Researcher: The target is a GCN5-related N-acetyltransferase from Bacteroidota, with this sequence: MNITIRKGVEADYPAIIELIHQFALYQKTPQSVTNSAEQMKADNNLFQCFVAVDDSNRIIGYAAWFFAYFSWTGKALYLDDLYVVESARGKSIGTRLLQTVIDHARGTNCVKVRWQVSNWNKPAIAFYRKMGALIDDVEMNCHFELRH

The starting design is a 69-residue minibinder: MSEEERRWEERAERLLKRLARIEGLPIEEAREKLLIIAIAEAMQAVGEAFFEALEKALDRIEERKREEQ

Folding the sequences together gives this model.
């Protein structure tokens, strides 16, 4: 199987949203997906992704990310989501997708890449710390749903 | 630092040295590569399963290296 990694474009969004639903179902939280391909197209200046494409031109994985600017430290790339279809796992496709994201962060002068880890996942936190990642466990995330 | 946290850090260090050996890389290059593998292959796994997933990923890399010989 020959896999190509490329930037996702608007024509890909229907296929990408299907993978997002597949991921949410696999995680047993399908009701958490409230986005749509139409909404992604309207917000295409914010949604960024790389896709993995197989020999049949099917999208079999994606890495979703966005640029963020932090007033104290500057430009960062935030890794939002990374998924590979079950039938294509164990072939380092996820690693290739993430490597592409990291290369892009460097090529666009980001000072860091950010991701999340659950606070109860102590082994992963210890691993990330040992690898030199900074864990921000003092300032908590807050969010407030906006009404329409 | 707890004894359990120390054990996990030691396990991470062993995986780092292992990857550096498998790939023939300086430790700093192996560190970044191992971090990428962990995020990509083990991020969804919790607890012991996190390290198990990462170890399996390194097993696959090592197998591919042997087949290239």
């Amino acid at each position: 199987m020959n896999i190509t990694i490329r930037k996702g474009v608007e024509a890909d969004y229907p296929a990408i949203i299907e993978l997002i639903h597949q991921f949410a179902l696999y995680q047993k939280t399908p009701q958490s997906v409230t986005n749509s391909a139409e909404q992604m197209k309207a917000d295409n200046n914010l949604f960024q992704c790389f896709v993995a494409v197989d020999d049949s031109n099917r999208i079999i994985g994606y890495a979703a990310w966005f640029f963020a600017y932090f007033s104290w430290t500057g430009k960062a790339l935030y890794l939002d989501d990374l998924y590979v279809v079950e039938s294509a796992r164990g072939k380092s496709i996820g690693t290739r997708l993430l490597q592409t994201v990291i290369d892009h962060a460097r090529g666009t002068n980001c000072v860091k890449v950010r991701w999340q880890v659950s606070n109860w996942n102590k082994p992963a936190i210890a691993f990330y710390r040992k690898m030199g990642a900074l864990i921000d466990d003092v300032e908590m995330n807050c969010h407030f749903e906006l009404r329409h | 630092m707890s004894e359990e946290e120390r054990r996990w850090e030691e396990r991470a260090e062993r995986l780092l040295k292992r990857l550096a050996r498998i790939e023939g890389l300086p430790i700093e290059e192996a560190r970044e590569k191992l971090l990428i593998i962990a995020i990509a292959e083990a991020m969804q796994a919790v607890g012991e399963a996190f390290f198990e997933a990462l170890e399996k990923a390194l097993d696959r890399i090592e197998e591919r290296k042997r087949e290239e010989q």

How does it sit?

Modeller: The structures are modelled, so every effect on binding is a prediction, not a measurement. The binder has three helices. Helix 1 lies along the target helix spanning K122 to M131. Helix 2 runs across target L98, I102, W115 and Y128, and helix 3 helps cover target F127.

Researcher: What does A40E+V46T+E52D do to the binder?

Modeller: Predicted binding is much weaker. Binder A40, in helix 2, rests against target G94, T95 and L98, where a long, charged glutamate may fit badly. Loop residue V46 meets target W120, while E52 has no steady partner. The variant cannot be placed reliably, so the cause is uncertain.

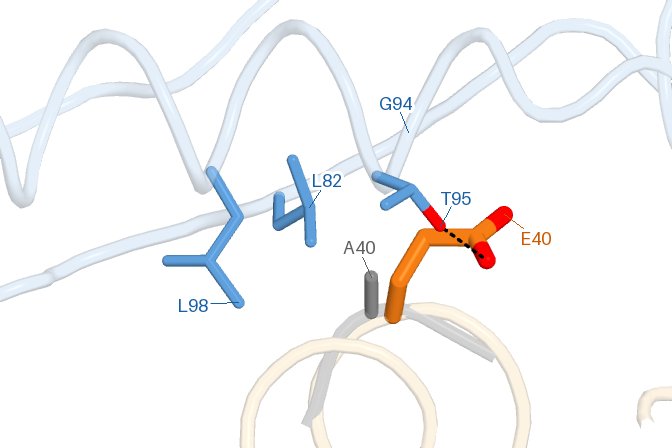
Binder A40E near target G94, T95 and L98, with the old side chain gray, the new one orange and target residues blue. Here and below, any dashes link polar atoms that lie close in one sampled model; the text goes by what most predictions agree on, which may be fewer bonds.

Researcher: And E41Y alone?

Modeller: It is predicted to diminish binding sharply. Binder E41, in helix 2, hydrogen-bonds to target T95. A bulky ring may not suit that polar contact, though there is no dependable pose to show where tyrosine goes.

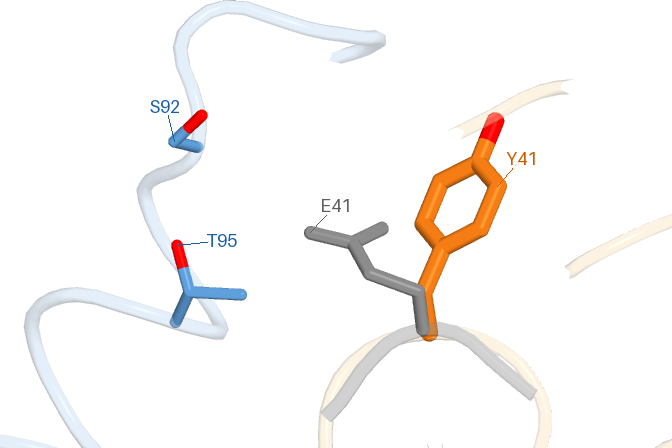
Binder E41Y beside target S92 and T95.

Researcher: What about R31Y+I37S+F51D?

Modeller: This is a far poorer predicted binder, with no settled placement. Originally, binder R31 hydrogen-bonds to the backbone of target K130, I37 grazes target T95, and F51 covers target P123 and F127. Putting a charge on that hydrophobic patch is plausibly costly, but the replacements cannot be separated.

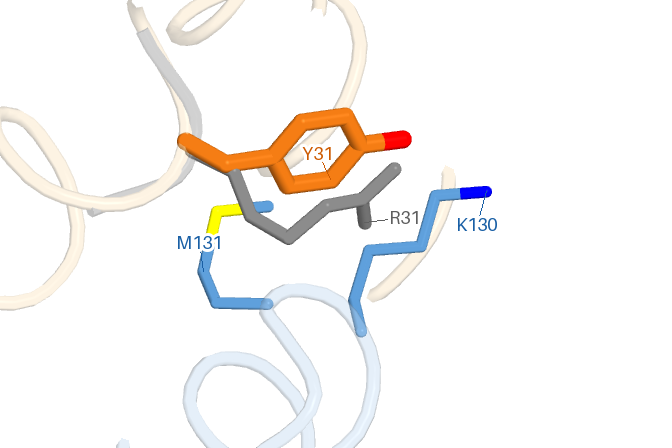
Binder R31Y beside target K130 and M131.

Researcher: How does E9Q fare in helix 1?

Modeller: It is predicted to be very damaging. Glutamine keeps the contact with target K130 and adds target A126, while elsewhere binder L35 leaves target W115 and E41 loses its bond to target T95. Removing a negative charge beside a lysine may matter, but the contacts hardly explain so large an effect.

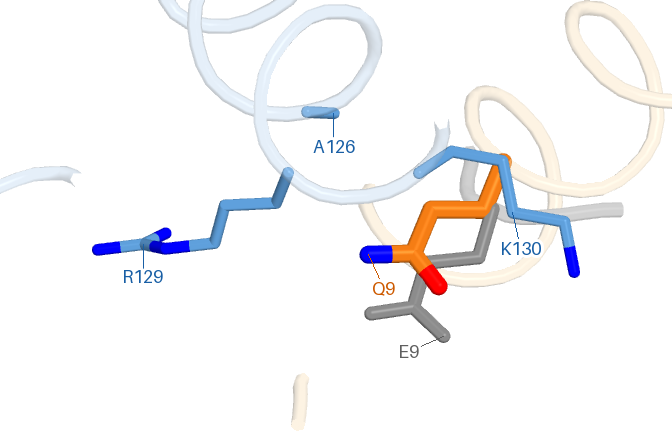
Binder E9Q near target A126, R129 and K130.

Researcher: And A38G, in helix 2?

Modeller: Predicted binding is much stronger, and this becomes the running best. Alanine presses against target F127, whereas glycine only brushes F127 and Y128. Binder L35 gains target M131, M43 gains target L82, and Q44 gains a backbone hydrogen bond with target Y26, although binder E9 and A40 lose contacts. Removing the methyl group probably lets the helix settle differently.

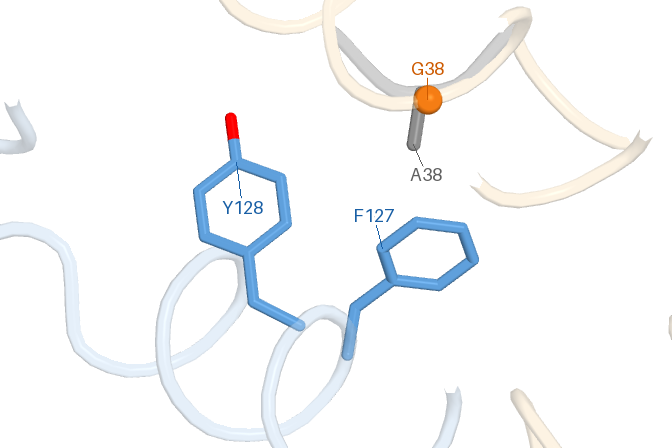
Binder A38G facing target F127 and Y128.

Researcher: With G38 carried forward, what does W8A+I37L+V46S do?

Modeller: It is predicted to diminish binding. Binder W8, in helix 1, spreads over target K122, P123 and A126, while alanine scarcely reaches A126. Binder L37 makes fuller contact with target T95, and S46 still meets target W120, so the missing ring seems the likeliest cost.

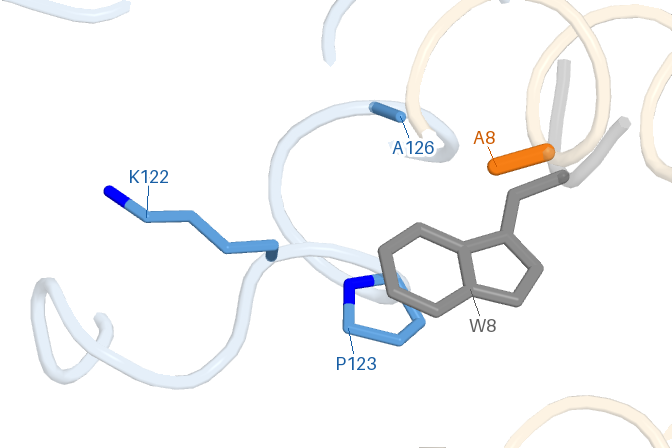
Binder W8A beside target K122, P123 and A126.

Researcher: What happens with A40E alone on the running best?

Modeller: Predicted binding is far weaker. Alanine here contacts target G94, and glutamate adds target L82 and hydrogen bonds to target T95. However, binder Q44 loses its bonds to target Y26 and R89. Accommodating the larger, charged side chain apparently costs more than its new bonds repay.

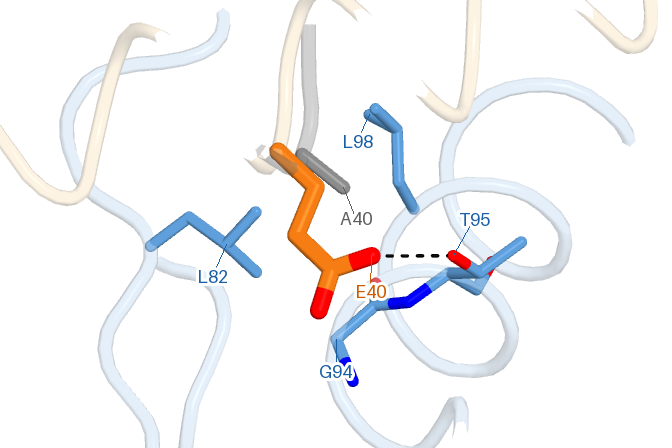
Binder A40E among target L82, G94, T95 and L98.

Researcher: And G38S?

Modeller: That makes a much poorer predicted binder. Serine leans on target F127 as alanine does, and the contacts that binder L35, M43 and Q44 gain with glycine disappear. Together, the two variants suggest that even a small side chain acts as a wedge here.

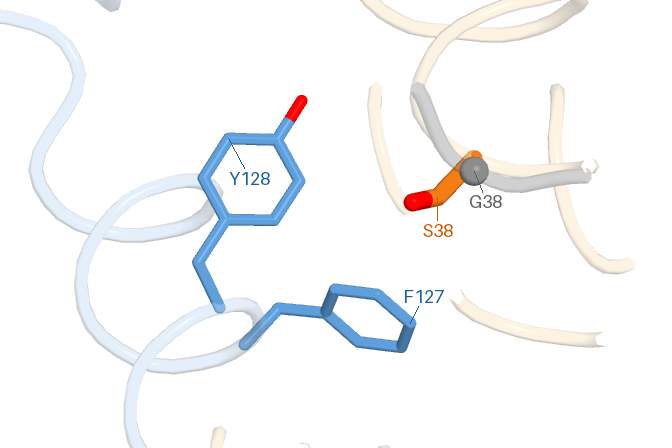
Binder G38S facing target F127 and Y128.

Researcher: What about A42D+Q44M+A45D, where helix 2 runs into the loop?

Modeller: The combination is predicted to boost binding and becomes the running best. Binder A42 makes only glancing contact, whereas D42 hydrogen-bonds to target N121 and Y128. Binder M44 trades glutamine's bonds to target Y26, V84 and R89 for nonpolar contact with target L82, V84 and G94. Position 45, previously unengaged, gains a backbone hydrogen bond with target Y26. The chemistry looks well matched, but no single replacement can take the credit.

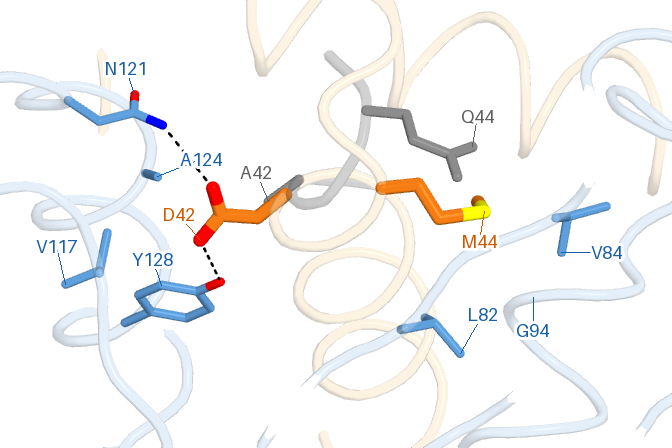
Binder Q44M and A42D with target L82, V84, G94, N121 and Y128.

Researcher: Keeping those, how does R60H do in helix 3?

Modeller: It is predicted to be tolerated, with about the same binding, and is not carried forward. Histidine preserves the hydrogen bond to the backbone of target G90 but rests against target K91 instead of G90. Binder R64 loses its bond to target S92, which suggests some latitude at this edge.

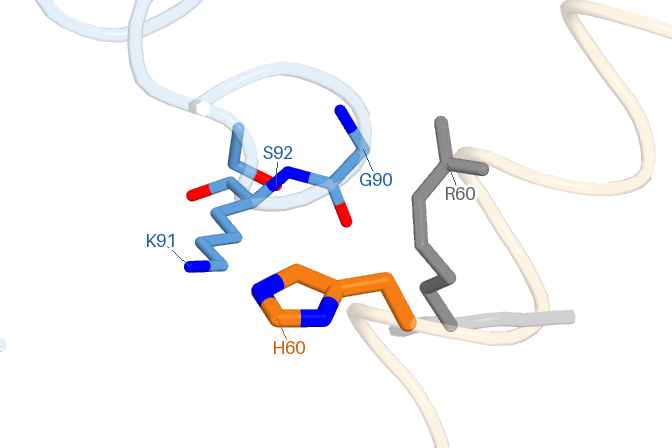
Binder R60H near target G90, K91 and S92.

Researcher: And R31L+L54I+R64L?

Modeller: Predicted binding is much weaker, and the variant has no trustworthy pose. Leucine side chains cannot supply the hydrogen bonds from binder R31 to the target K130 backbone or from R64 to target S92. Isoleucine also reshapes binder position 54, against target F127. Since the R64 bond seems dispensable in R60H, suspicion falls more on the other replacements.

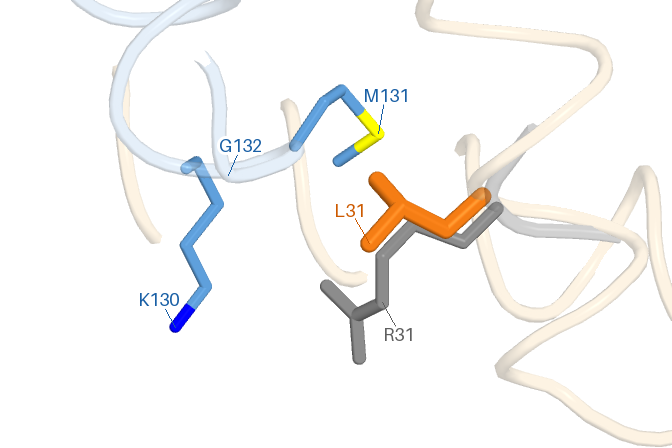
Binder R31L near target K130, M131 and G132, with the variant laid onto the earlier design's pose.

Researcher: What does L16W+E32W+I39W do?

Modeller: It is predicted to be severely damaging, leaving the placement unresolved. Binder L16 meets target M131, E32 forms a salt bridge with target R106, and I39 nestles among target L98, W115 and Y128. Tryptophan cannot keep that salt bridge and may overfill the space at binder position 39.

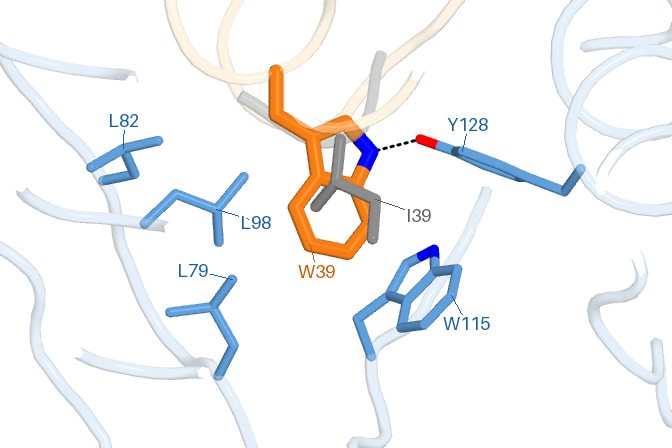
Binder I39W among target L79, L82, L98, W115 and Y128.

Researcher: How about E5D+W8A+L16E, all in helix 1?

Modeller: This is a poorer predicted binder. The shorter D5 loses the salt bridge to target R129, A8 retains little of tryptophan's footprint, and E16 only skims target M131. Binder R31 also loses its bond to the target K130 backbone. Each replacement may loosen this helix's hold.

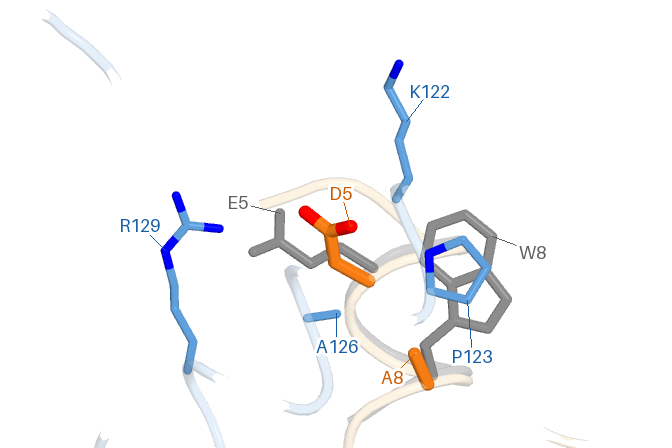
Binder W8A and E5D near target K122, P123, A126 and R129.

Researcher: And W8Y+L16W+A40M?

Modeller: Binding is predicted to be far weaker. Binder Y8 keeps tryptophan's partners, and W16 still meets target M131. Binder M40 presses on target L82 and G94, where alanine makes only light contact, while M44 loses target G94 and R60 its bond to target G90. Crowding at position 40 would agree with A40E, though this variant does not isolate it.

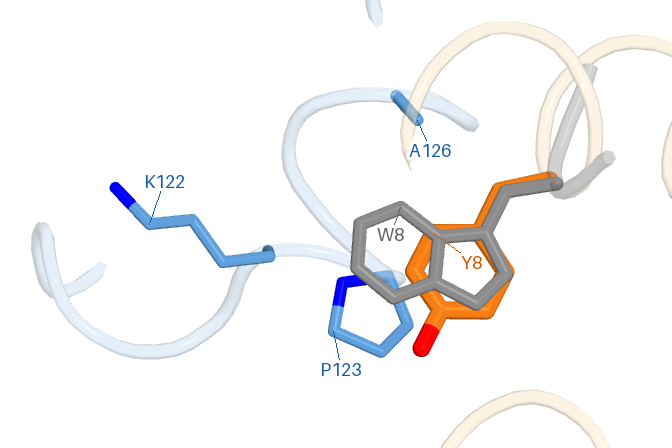
Binder W8Y beside target K122, P123 and A126.

Researcher: What comes of D42A+M44Q+D45G?

Modeller: Predicted binding is essentially unchanged, so the running best stays. Binder A42 gives up the bonds to target N121 and Y128, and G45 the bond to target Y26. However, Q44 retains target L82 and V84, and binder V46 gains a backbone hydrogen bond with target N121, perhaps compensating. This stretch seems to have more than one workable arrangement.

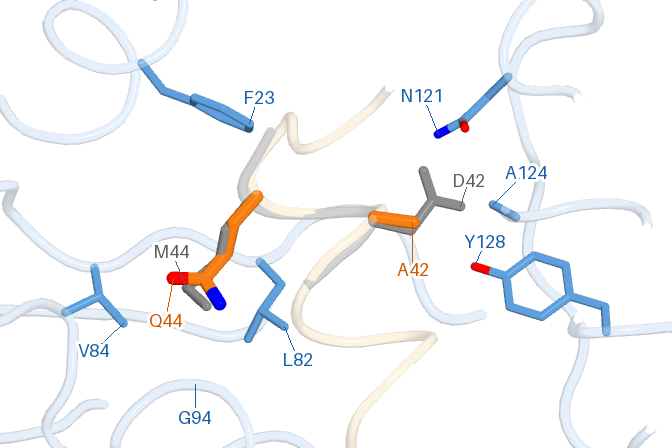
Binder M44Q and D42A with target L82, V84, N121 and Y128.

Researcher: And D42A+M44F+E67A?

Modeller: It is predicted to diminish binding greatly. Binder A42 again lacks aspartate's bonds, and position 67 has no steady contact either way. Binder F44 leaves methionine's site for target F23, Y26 and Y83, while M43 loses target L79. Because D42A is also in the preceding, tolerated variant, a ring that fits poorly by target L82 and V84 is the likelier explanation.

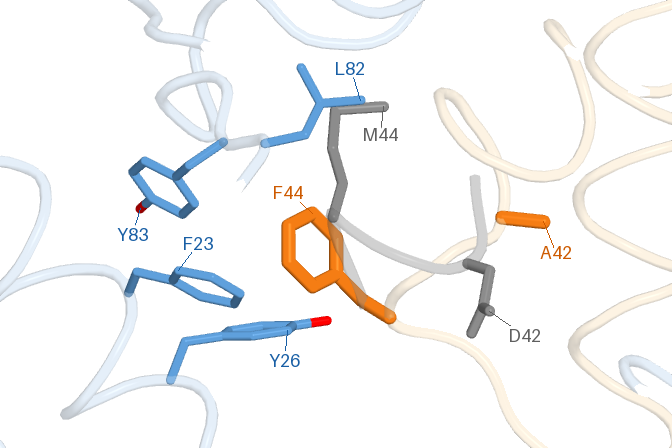
Binder M44F and D42A near target F23, Y26, L82 and Y83, with the old binder laid onto the new pose.

Researcher: How does A12I+I37L+F51Y fare?

Modeller: Predicted binding is weaker. Binder I12 keeps target F127 and K130, L37 engages target T95 more fully, and Y51 adds a hydrogen bond to the target P123 backbone. Yet helix 1 loses the E5 salt bridge to target R129, and contacts from E13 to target K130 and L16 to target M131. The added bulk may nudge that helix away.

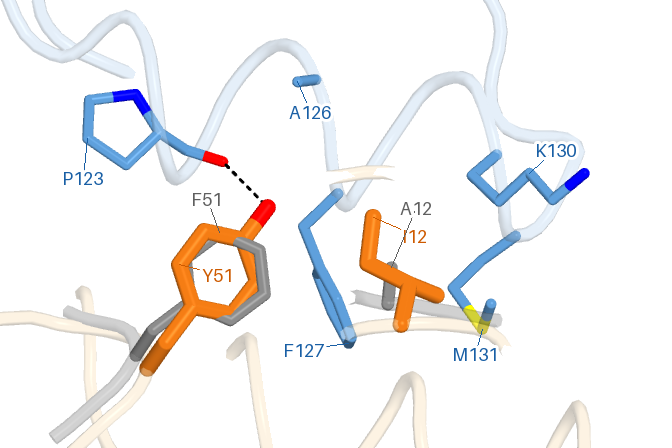
Binder A12I and F51Y around target P123, F127 and K130.

Researcher: What about D42F+M43Y+G47V?

Modeller: The result is a far poorer predicted binder whose position is uncertain. Phenylalanine cannot make the side-chain hydrogen bonds of binder D42, and tyrosine may crowd the place M43 occupies against target L79, D81 and L82. Binder G47 just grazes target Y26, but valine could strain the loop. Any of these might contribute.

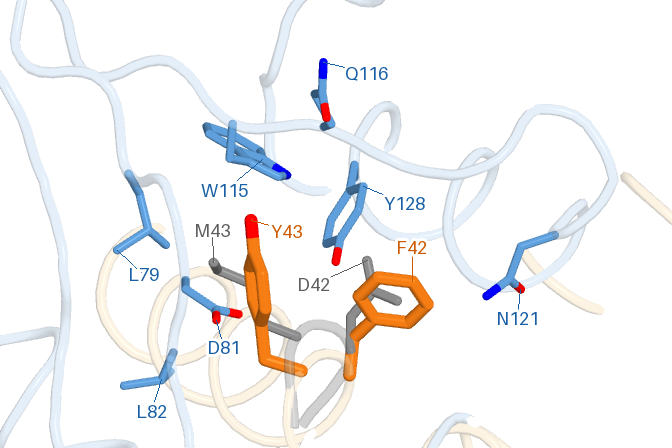
Binder M43Y and D42F near target L79, D81, L82, N121 and Y128.

Researcher: Which design is best overall?

Modeller: The one carrying A38G+A42D+Q44M+A45D. Its predicted binding is much stronger than the starting design's, and its interface is modelled with confidence. Its sequence is: MSEEERRWEERAERLLKRLARIEGLPIEEAREKLLIIGIAEDMMDVGEAFFEALEKALDRIEERKREEQ

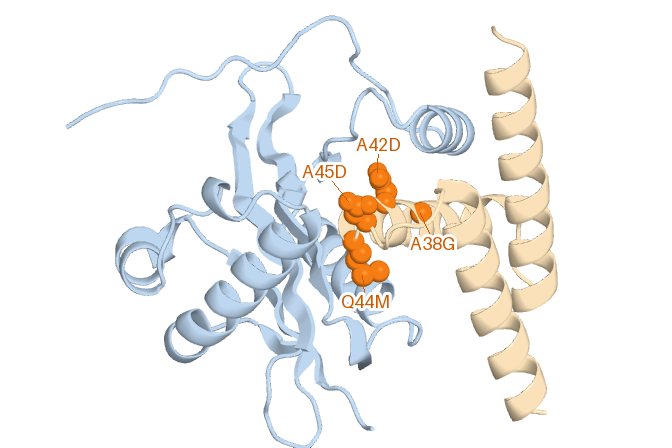
The whole final complex, with the target pale blue, the binder pale orange and side chains that differ from the start as orange spheres.

Researcher: So what does this target want from a binder?

Modeller: The predictions favor a close hydrophobic fit. Binder L34, L35, I36 and I39 supply aliphatic side chains to the surface formed by target L98, I102, W115, F127, Y128 and M131. Binder F50, F51 and L54 gather around target F127, and an aromatic ring at binder position 8 covers target P123. Around these sit acidic binder E5, E13 and E32, paired with target R129, K130 and R106, and binder R31, bonded to the target backbone. Support for these roles comes from contacts and combined replacements.

The clearest preferences are for small residues in helix 2: glycine over alanine or serine at 38, and alanine over glutamate at 40. Single replacements in the starting design also favor keeping binder E9 and E41. Flexible methionines at binder 43 and 44 suit the patch around target L82, and aspartates at 42 and 45 make hydrogen bonds, although A42, Q44 and G45 together do about as well.

The predictions disfavor variants that put bulky rings into helix 2, place charges on hydrophobic contacts or strip away the ring at position 8. An added hydrogen bond is no guarantee of stronger predicted binding when neighboring contacts are lost with it.